# Editing a minibinder against ribosomal protein uL18

The target, large ribosomal subunit protein uL18: MRSAKLKFEKRKSRIRYKISKTSNRMRLSIFKSCRHIYAQIIDDSKSITIAAASTLDKKIKKIKKSHCNIENAIKVGKEIAKKADSAGIKEVVFDRGGYKYHGIIKALADAAREKIKF

The starting binder, 91 residues long: GDEEVEDILRGAIRFVRGMTAKRAAVTLRTILRTLARELGVVARLRVSPNGKALRRRVRNAKTGRPIRPSIEEEEADPGPMTEVEFTPESQ

This is the structural model for those sequences.
């Protein structure tokens, strides 16, 4: 049995299966690359994205090699929560994929919880 | 730059793997919109039935220069595909 990749995919499958059972709520989807953090709120019933925030936004983006850090995770979380609030979305299903709930993911989620329930 | 685009596309393709093609397309479309707006690139991605997206054509909108993917092993017969693209308003 190996590897962080296999465990990541297993966690992702579990979360995605659980989310598939929740058909009528907006989905807060988070991914990160090596350099960036991205969050979207998606209405799966209409196949549209209602709000998005990322470290590519000039208000957040700085002249750095990597923007994957706690400070920026908090900024992205606050931004997506602000946009959700403006769109009248108070509750979402949290889709963290295969990421563990700590570090960058936790910081983003905690910041978003200031205005969004999940 | 080109490294930043590659980084984001690789992460996004990995992230949507395992989604339905419909969910993957929605997720990717918004990411491609952000790439066009913030990084000035135009990308066309294809989404396989397994939800795995394959980069098809990516170019720098300003220079026209292509940006190459590093997903060569995923170019083997992927089966029927759904195309995902975001371009700036074309009207």
């Amino acid at each position: 049995m190996r590897s962080a990749k296999l465990k990541f995919e297993k966690r992702k499958s579990r979360i995605r299966y659980k989310i598939s059972k929740t058909s009528n709520r907006m989905r807060l989807s988070i991914f990160k690359s090596c350099r960036h953090i991205y969050a979207q709120i998606i209405d799966d019933s209409k196949s549209i994205t209602i709000a998005a925030a990322s470290t590519l936004d000039k208000k957040i983006k700085k002249i750095k090699k990597s923007h994957c850090n706690i400070e920026n995770a908090i900024k992205v979380g606050k931004e997506i929560a602000k946009k959700a609030d403006s769109a009248g979305i108070k509750e979402v299903v949290f889709d963290r994929g295969g990421y563990k709930y700590h570090g960058i993911i936790k910081a983003l989620a905690d910041a978003a919880r200031e205005k969004i329930k999940f | 730059g080109d490294e930043e685009v590659e980084d984001i596309l690789r992460g996004a393709i990995r992230f949507v793997r395992g989604m339905t093609a419909k969910r993957a397309a929605v997720t990717l479309r918004t990411i491609l919109r952000t790439l066009a707006r913030e990084l000035g690139v135009v990308a066309r991605l294809r989404v396989s039935p397994n939800g795995k997206a394959l980069r098809r054509r990516v170019r720098n909108a300003k220079t026209g220069r292509p940006i190459r993917p590093s997903i060569e092993e995923e170019e083997a017969d992927p089966g029927p595909m759904t195309e995902v693209e975001f371009t700036p308003e074309s009207q």

The site is a sheet on the target, carrying R27, S29, F31, Y38, Q40 and I42, along with neighbouring loops. Binder helix 1 meets target F31 and the loop from S33 to H36, while helix 2 crosses the sheet from target D44 to L56.

All structures and outcomes here are computed, not measured, and reflect how a model judges each variant's predicted interface. Each variant is made from, and compared with, the best design so far, called the parent sequence. Edits always refer to the binder.

## Helix 2 and the loop before it

Problem: Could M19Y and R23N boost the binder's affinity for the target?

Solution: No, predicted binding stays level, and neither edit is kept. Binder Y19 still rests against target R16 and adds hydrogen bonds to target R27 and D95, but binder N23 gives up the salt bridge to target D44. Gain and loss may cancel.

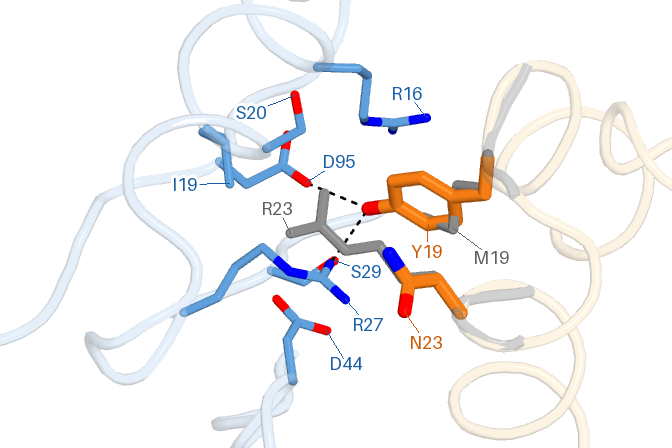
M19Y and R23N near target R16, R27, D44 and D95, with old side chains gray, new ones orange and target residues blue. The close-ups each come from a single predicted structure, whose polar contacts are dashed; a bond that most other predictions lack is treated as absent in the text.

Problem: Would T30S, T34H and L39F strengthen the binder's grip?

Solution: No, modelled binding stays roughly where it was, so the parent sequence stands. Binder S30 hydrogen-bonds to target Q40 instead of Y38 and T49. Binder H34 touches target Y38 without the old hydrogen bond, and binder F39 meets target L56 as leucine does.

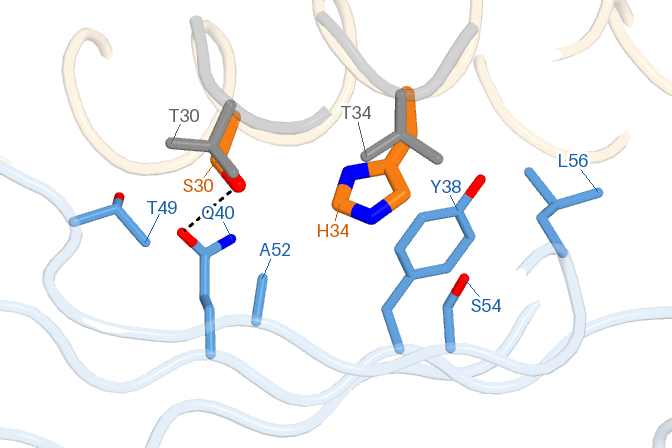
T30S and T34H beside target Y38, Q40, T49 and L56.

## Both helices across the sheet and loops

Problem: Do E4Y and I31F leave affinity intact?

Solution: No, predicted affinity drops, and the edits are discarded. In the parent sequence, E4 bonds with target H36 and K61, and binder I31 nestles against target F31 and Y38. Lost charge or aromatic crowding could be responsible, but the variant cannot be placed reliably.

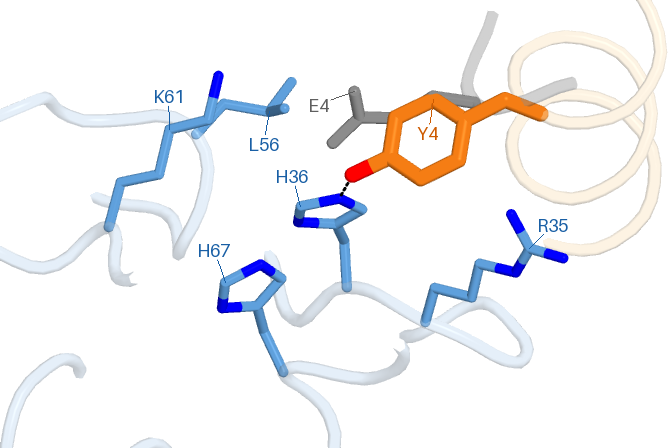
E4Y near target R35, H36 and K61.

Problem: Indicate whether F15V, M19Q and E38L raise, lower or preserve binding.

Solution: They lower predicted binding sharply and are dropped. The original residues lie against the target's S29 to F31 strand, R16 and L56, respectively. Valine may cover that strand poorly, though with no dependable bound structure the cause stays open.

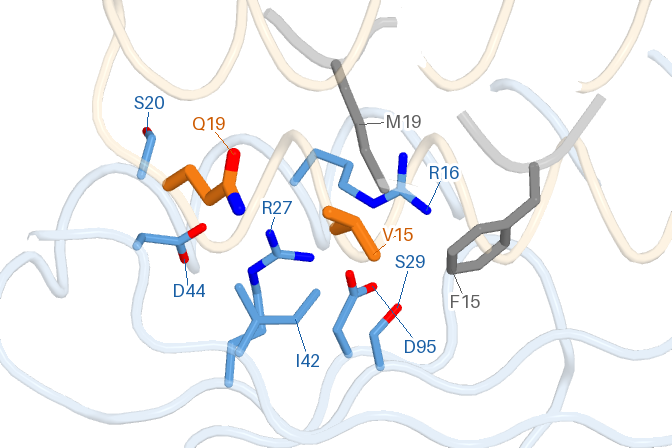
F15V and M19Q, laid onto the parent sequence's pose, near target R16, R27 and S29.

Problem: Could E4Q and I8W, both in helix 1, boost binding?

Solution: No, they are predicted to reduce it and are set aside. The variant's placement is uncertain. Glutamine lacks the charge that pairs with target K61, and tryptophan may be too large for the spot binder I8 occupies against target H36 and L56.

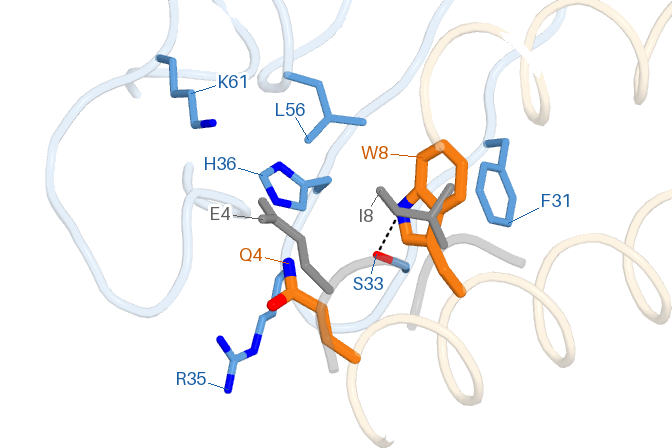
I8W and E4Q beside target H36, L56 and K61.

Problem: Would K22H, T30A and T34V in helix 2 tighten the grip?

Solution: No, computed binding hardly moves, and the parent sequence stays. Binder H22 gains a hydrogen bond to the backbone of target D44, while the threonines' bonds to target Y38 and T49 disappear. Those bonds seem dispensable, or their loss is offset.

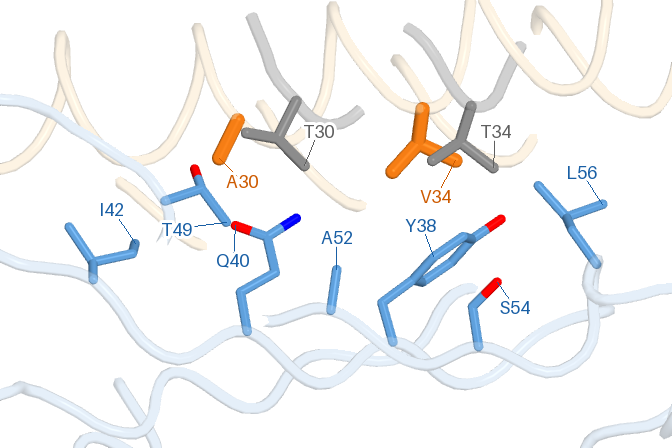
T30A and T34V near target Y38, Q40, T49 and L56.

Problem: Do D7Q and I31W leave affinity intact?

Solution: No, expected affinity falls, so neither is kept. Binder D7 normally hydrogen-bonds to target S33 and the backbone of C34 and R35, a job suited to a short carboxylate. Glutamine may fit that loop badly, or tryptophan may crowd target F31 and Y38; no trustworthy pose settles which.

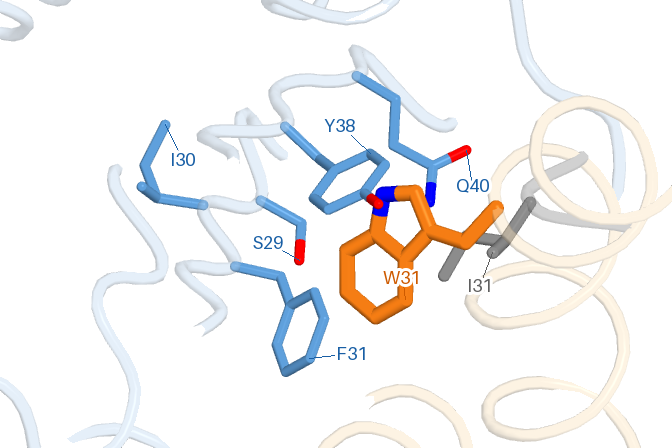
I31W beside target F31, Y38 and Q40.

Problem: Indicate whether F15N and T34F raise, lower or preserve binding.

Solution: They preserve predicted binding and are not carried forward. Binder N15 still touches target F31 and hydrogen-bonds to the backbone of target I30, perhaps compensating for the lost ring. Binder F34 loses a hydrogen bond but stays against target Y38 and L56.

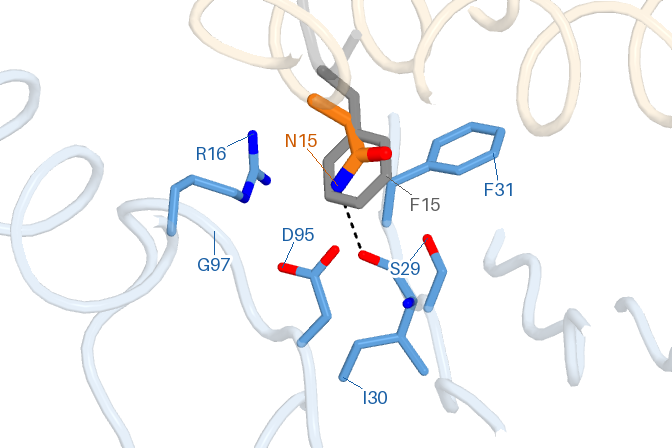
F15N near target R16, S29, I30 and F31.

Problem: Could D7Y, R23V and T27N boost affinity?

Solution: No, modelled binding falls steeply, and the edits are dropped. They remove the carboxylate holding the target's S33 to R35 loop and the charge pairing with target D44, and replace a threonine beside target Q40. Without a reliable pose, their effects cannot be separated.

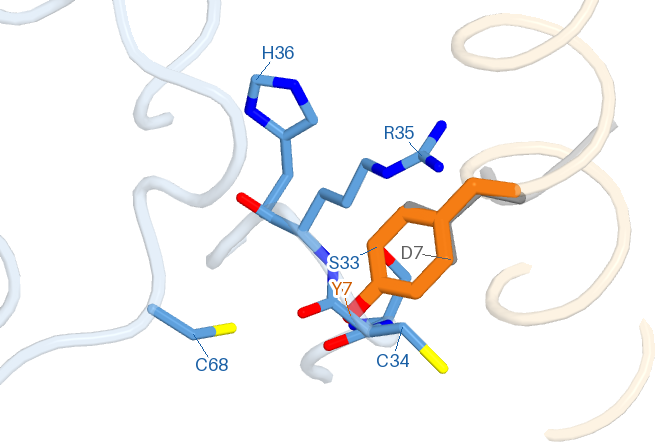
D7Y, laid onto the parent sequence's pose, beside target S33, C34 and R35.

## Helix 2 along the strands

Problem: Would R23K, V26I and T27D strengthen the binder's grip?

Solution: Yes, predicted binding strengthens greatly, and this variant becomes the parent sequence. Binder D27 keeps the backbone hydrogen bond to target Q40 and adds a salt bridge to target R27, a hydrogen bond to S29 and packing against I42. Placing an acid by that arginine plausibly outweighs binder K23's loss of the bridge to target D44. Binder I26 still covers target I42 and S47.

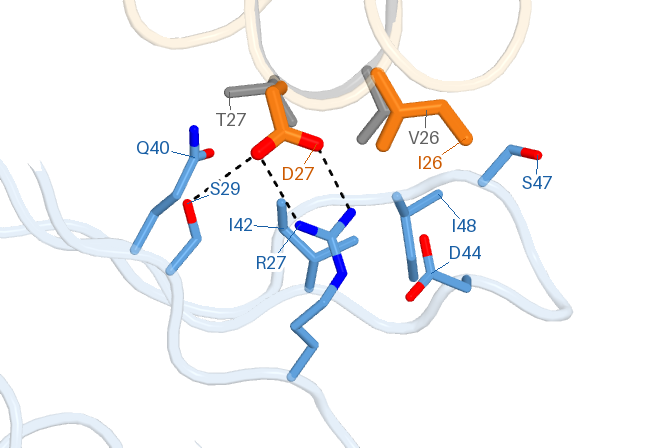
V26I and T27D near target R27, S29, Q40 and I42.

Problem: Do D27S, T30S and T34H leave affinity intact?

Solution: No, computed affinity drops sharply, and the parent sequence stands. Binder S27 retains only the backbone bond to target Q40. Since T30S and T34H are tolerated in an earlier variant, the missing aspartate is the likeliest cause.

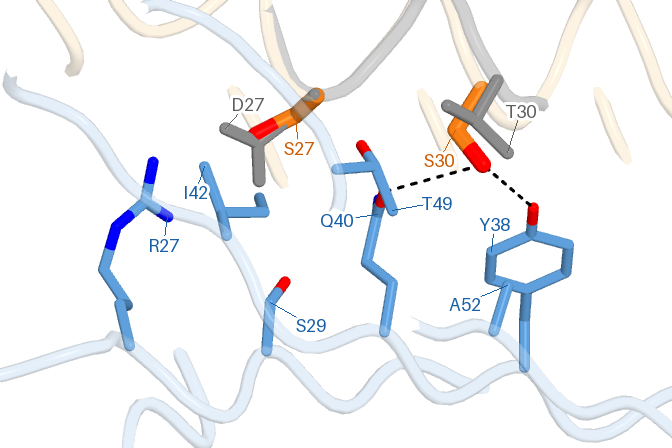
T30S and D27S beside target R27, S29, Y38 and Q40.

## Helix 1 and the surface around target L56

Problem: Indicate whether E3D and G11N raise, lower or preserve binding.

Solution: They lower predicted binding and are discarded. The shorter binder D3 loses the salt bridge to target R35, while binder N11 adds contact with target F31 and S33. Either the lost reach or the added bulk may be costly.

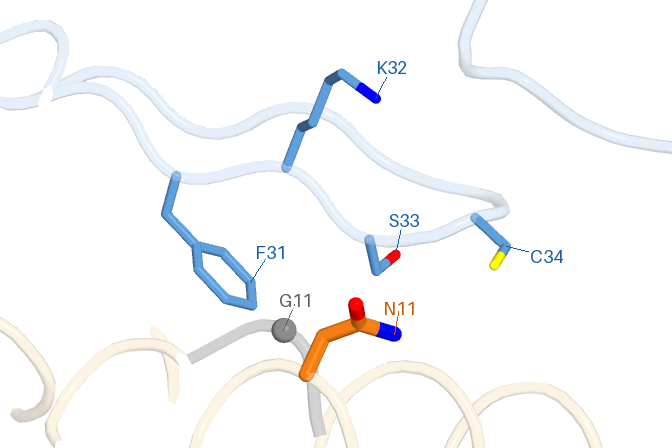
G11N near target F31, K32 and S33.

Problem: Could F15R and E38D boost binding?

Solution: No, expected binding is much weaker, so neither is kept. Binder R15 forms a salt bridge with target D95 but brings positive charge near target R27, which may repel it. Binder D38 nearly loses touch with target L56, and binder R14 lets go of target F8 and K12.

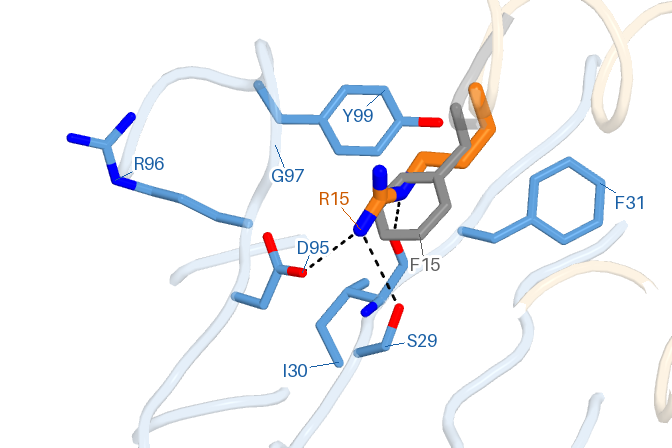
F15R beside target S29, F31, D95 and Y99.

Problem: Would I8V, K23F and L35I tighten the grip?

Solution: No, the modelled grip weakens greatly, and the edits are dropped. Valine may underfill the space by target H36 and L56, and phenylalanine may suit the charged surroundings of target R27 poorly. Binder L35 only grazes target L56 beforehand. The variant has no clear placement to test these ideas against.

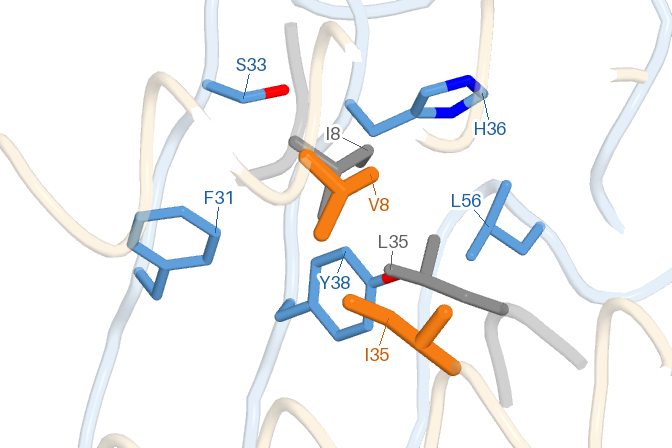
I8V and L35I near target H36, Y38 and L56.

## The sheet around target Y38 and Q40

Problem: Do K23Q, D27S and T34H leave affinity intact?

Solution: No, predicted affinity falls steeply, and the parent sequence stays. Binder Q23 removes a like charge near target R27, and binder H34 keeps a hydrogen bond to target Y38. Neither appears to compensate for binder S27 losing the links to target R27, S29 and I42.

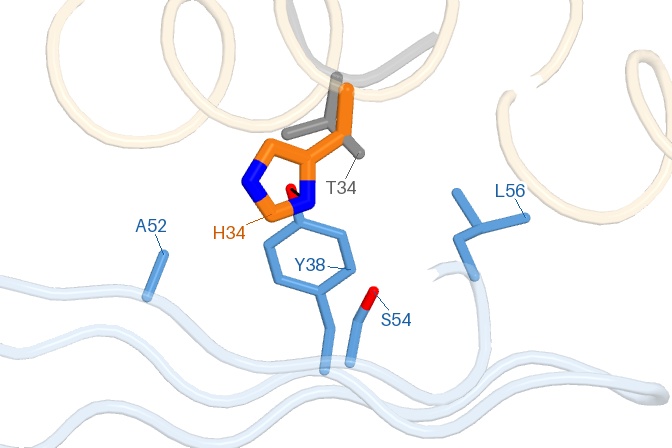
T34H beside target Y38, A52 and L56.

Problem: Indicate whether G1S and D27T raise, lower or preserve binding.

Solution: They lower computed binding greatly and are discarded. Binder position 1 makes no lasting target contact either way, so this nearly isolates position 27. Threonine hydrogen-bonds to target R27 but lacks the salt bridge and the bond to target S29, suggesting that the carboxylate itself matters.

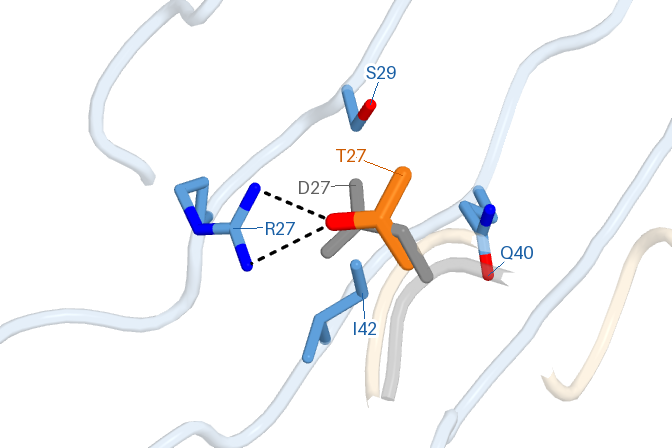
D27T near target R27, S29, Q40 and I42.

Problem: Could A12M and T30D boost affinity?

Solution: Yes, predicted binding improves, and both edits join the parent sequence. Binder M12 lies against target F31 as alanine does, perhaps covering more of the ring. Binder D30 trades a hydrogen bond to target T49 for a further one to target Y38, and binder K23 gains a salt bridge to target D95. Neither edit can be credited alone.

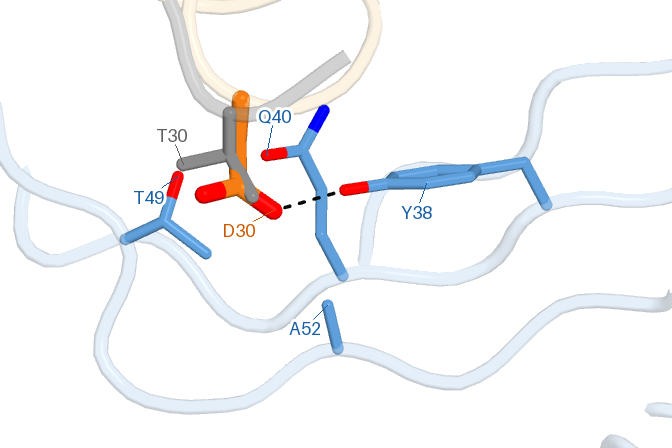
T30D beside target Y38, Q40 and T49.

## The whole interface

The best design carries A12M, R23K, V26I, T27D and T30D. It is predicted to bind far better than the start, with a confidently modelled interface.

Its sequence: GDEEVEDILRGMIRFVRGMTAKKAAIDLRDILRTLARELGVVARLRVSPNGKALRRRVRNAKTGRPIRPSIEEEEADPGPMTEVEFTPESQ

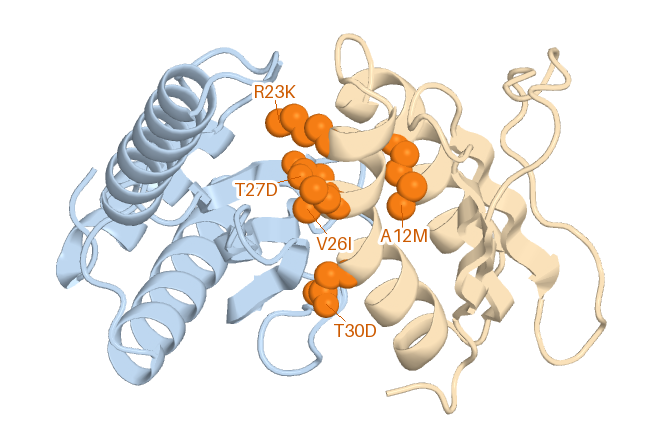
The final complex, with the target pale blue, the binder pale orange and side chains that differ from the start as orange spheres.

The predictions most clearly favor aspartate at binder position 27, facing target R27 and S29. They also favor methionine at 12 and aspartate at 30 as a pair, against target F31 and Y38. On the weaker evidence of combined edits, they favor keeping acidic binder E4 and D7 by the target's S33 to H36 loop, and medium-sized hydrophobic binder I8 and I31 on the patch formed by target F31, Y38 and L56. Binder position 34 appears tolerant, and position 15 can hold phenylalanine or, alongside T34F, asparagine.

The predictions argue against serine or threonine at binder position 27 and, more tentatively, against large aromatics at 8 or 31, valine or arginine at 15, and replacing glutamate at 38.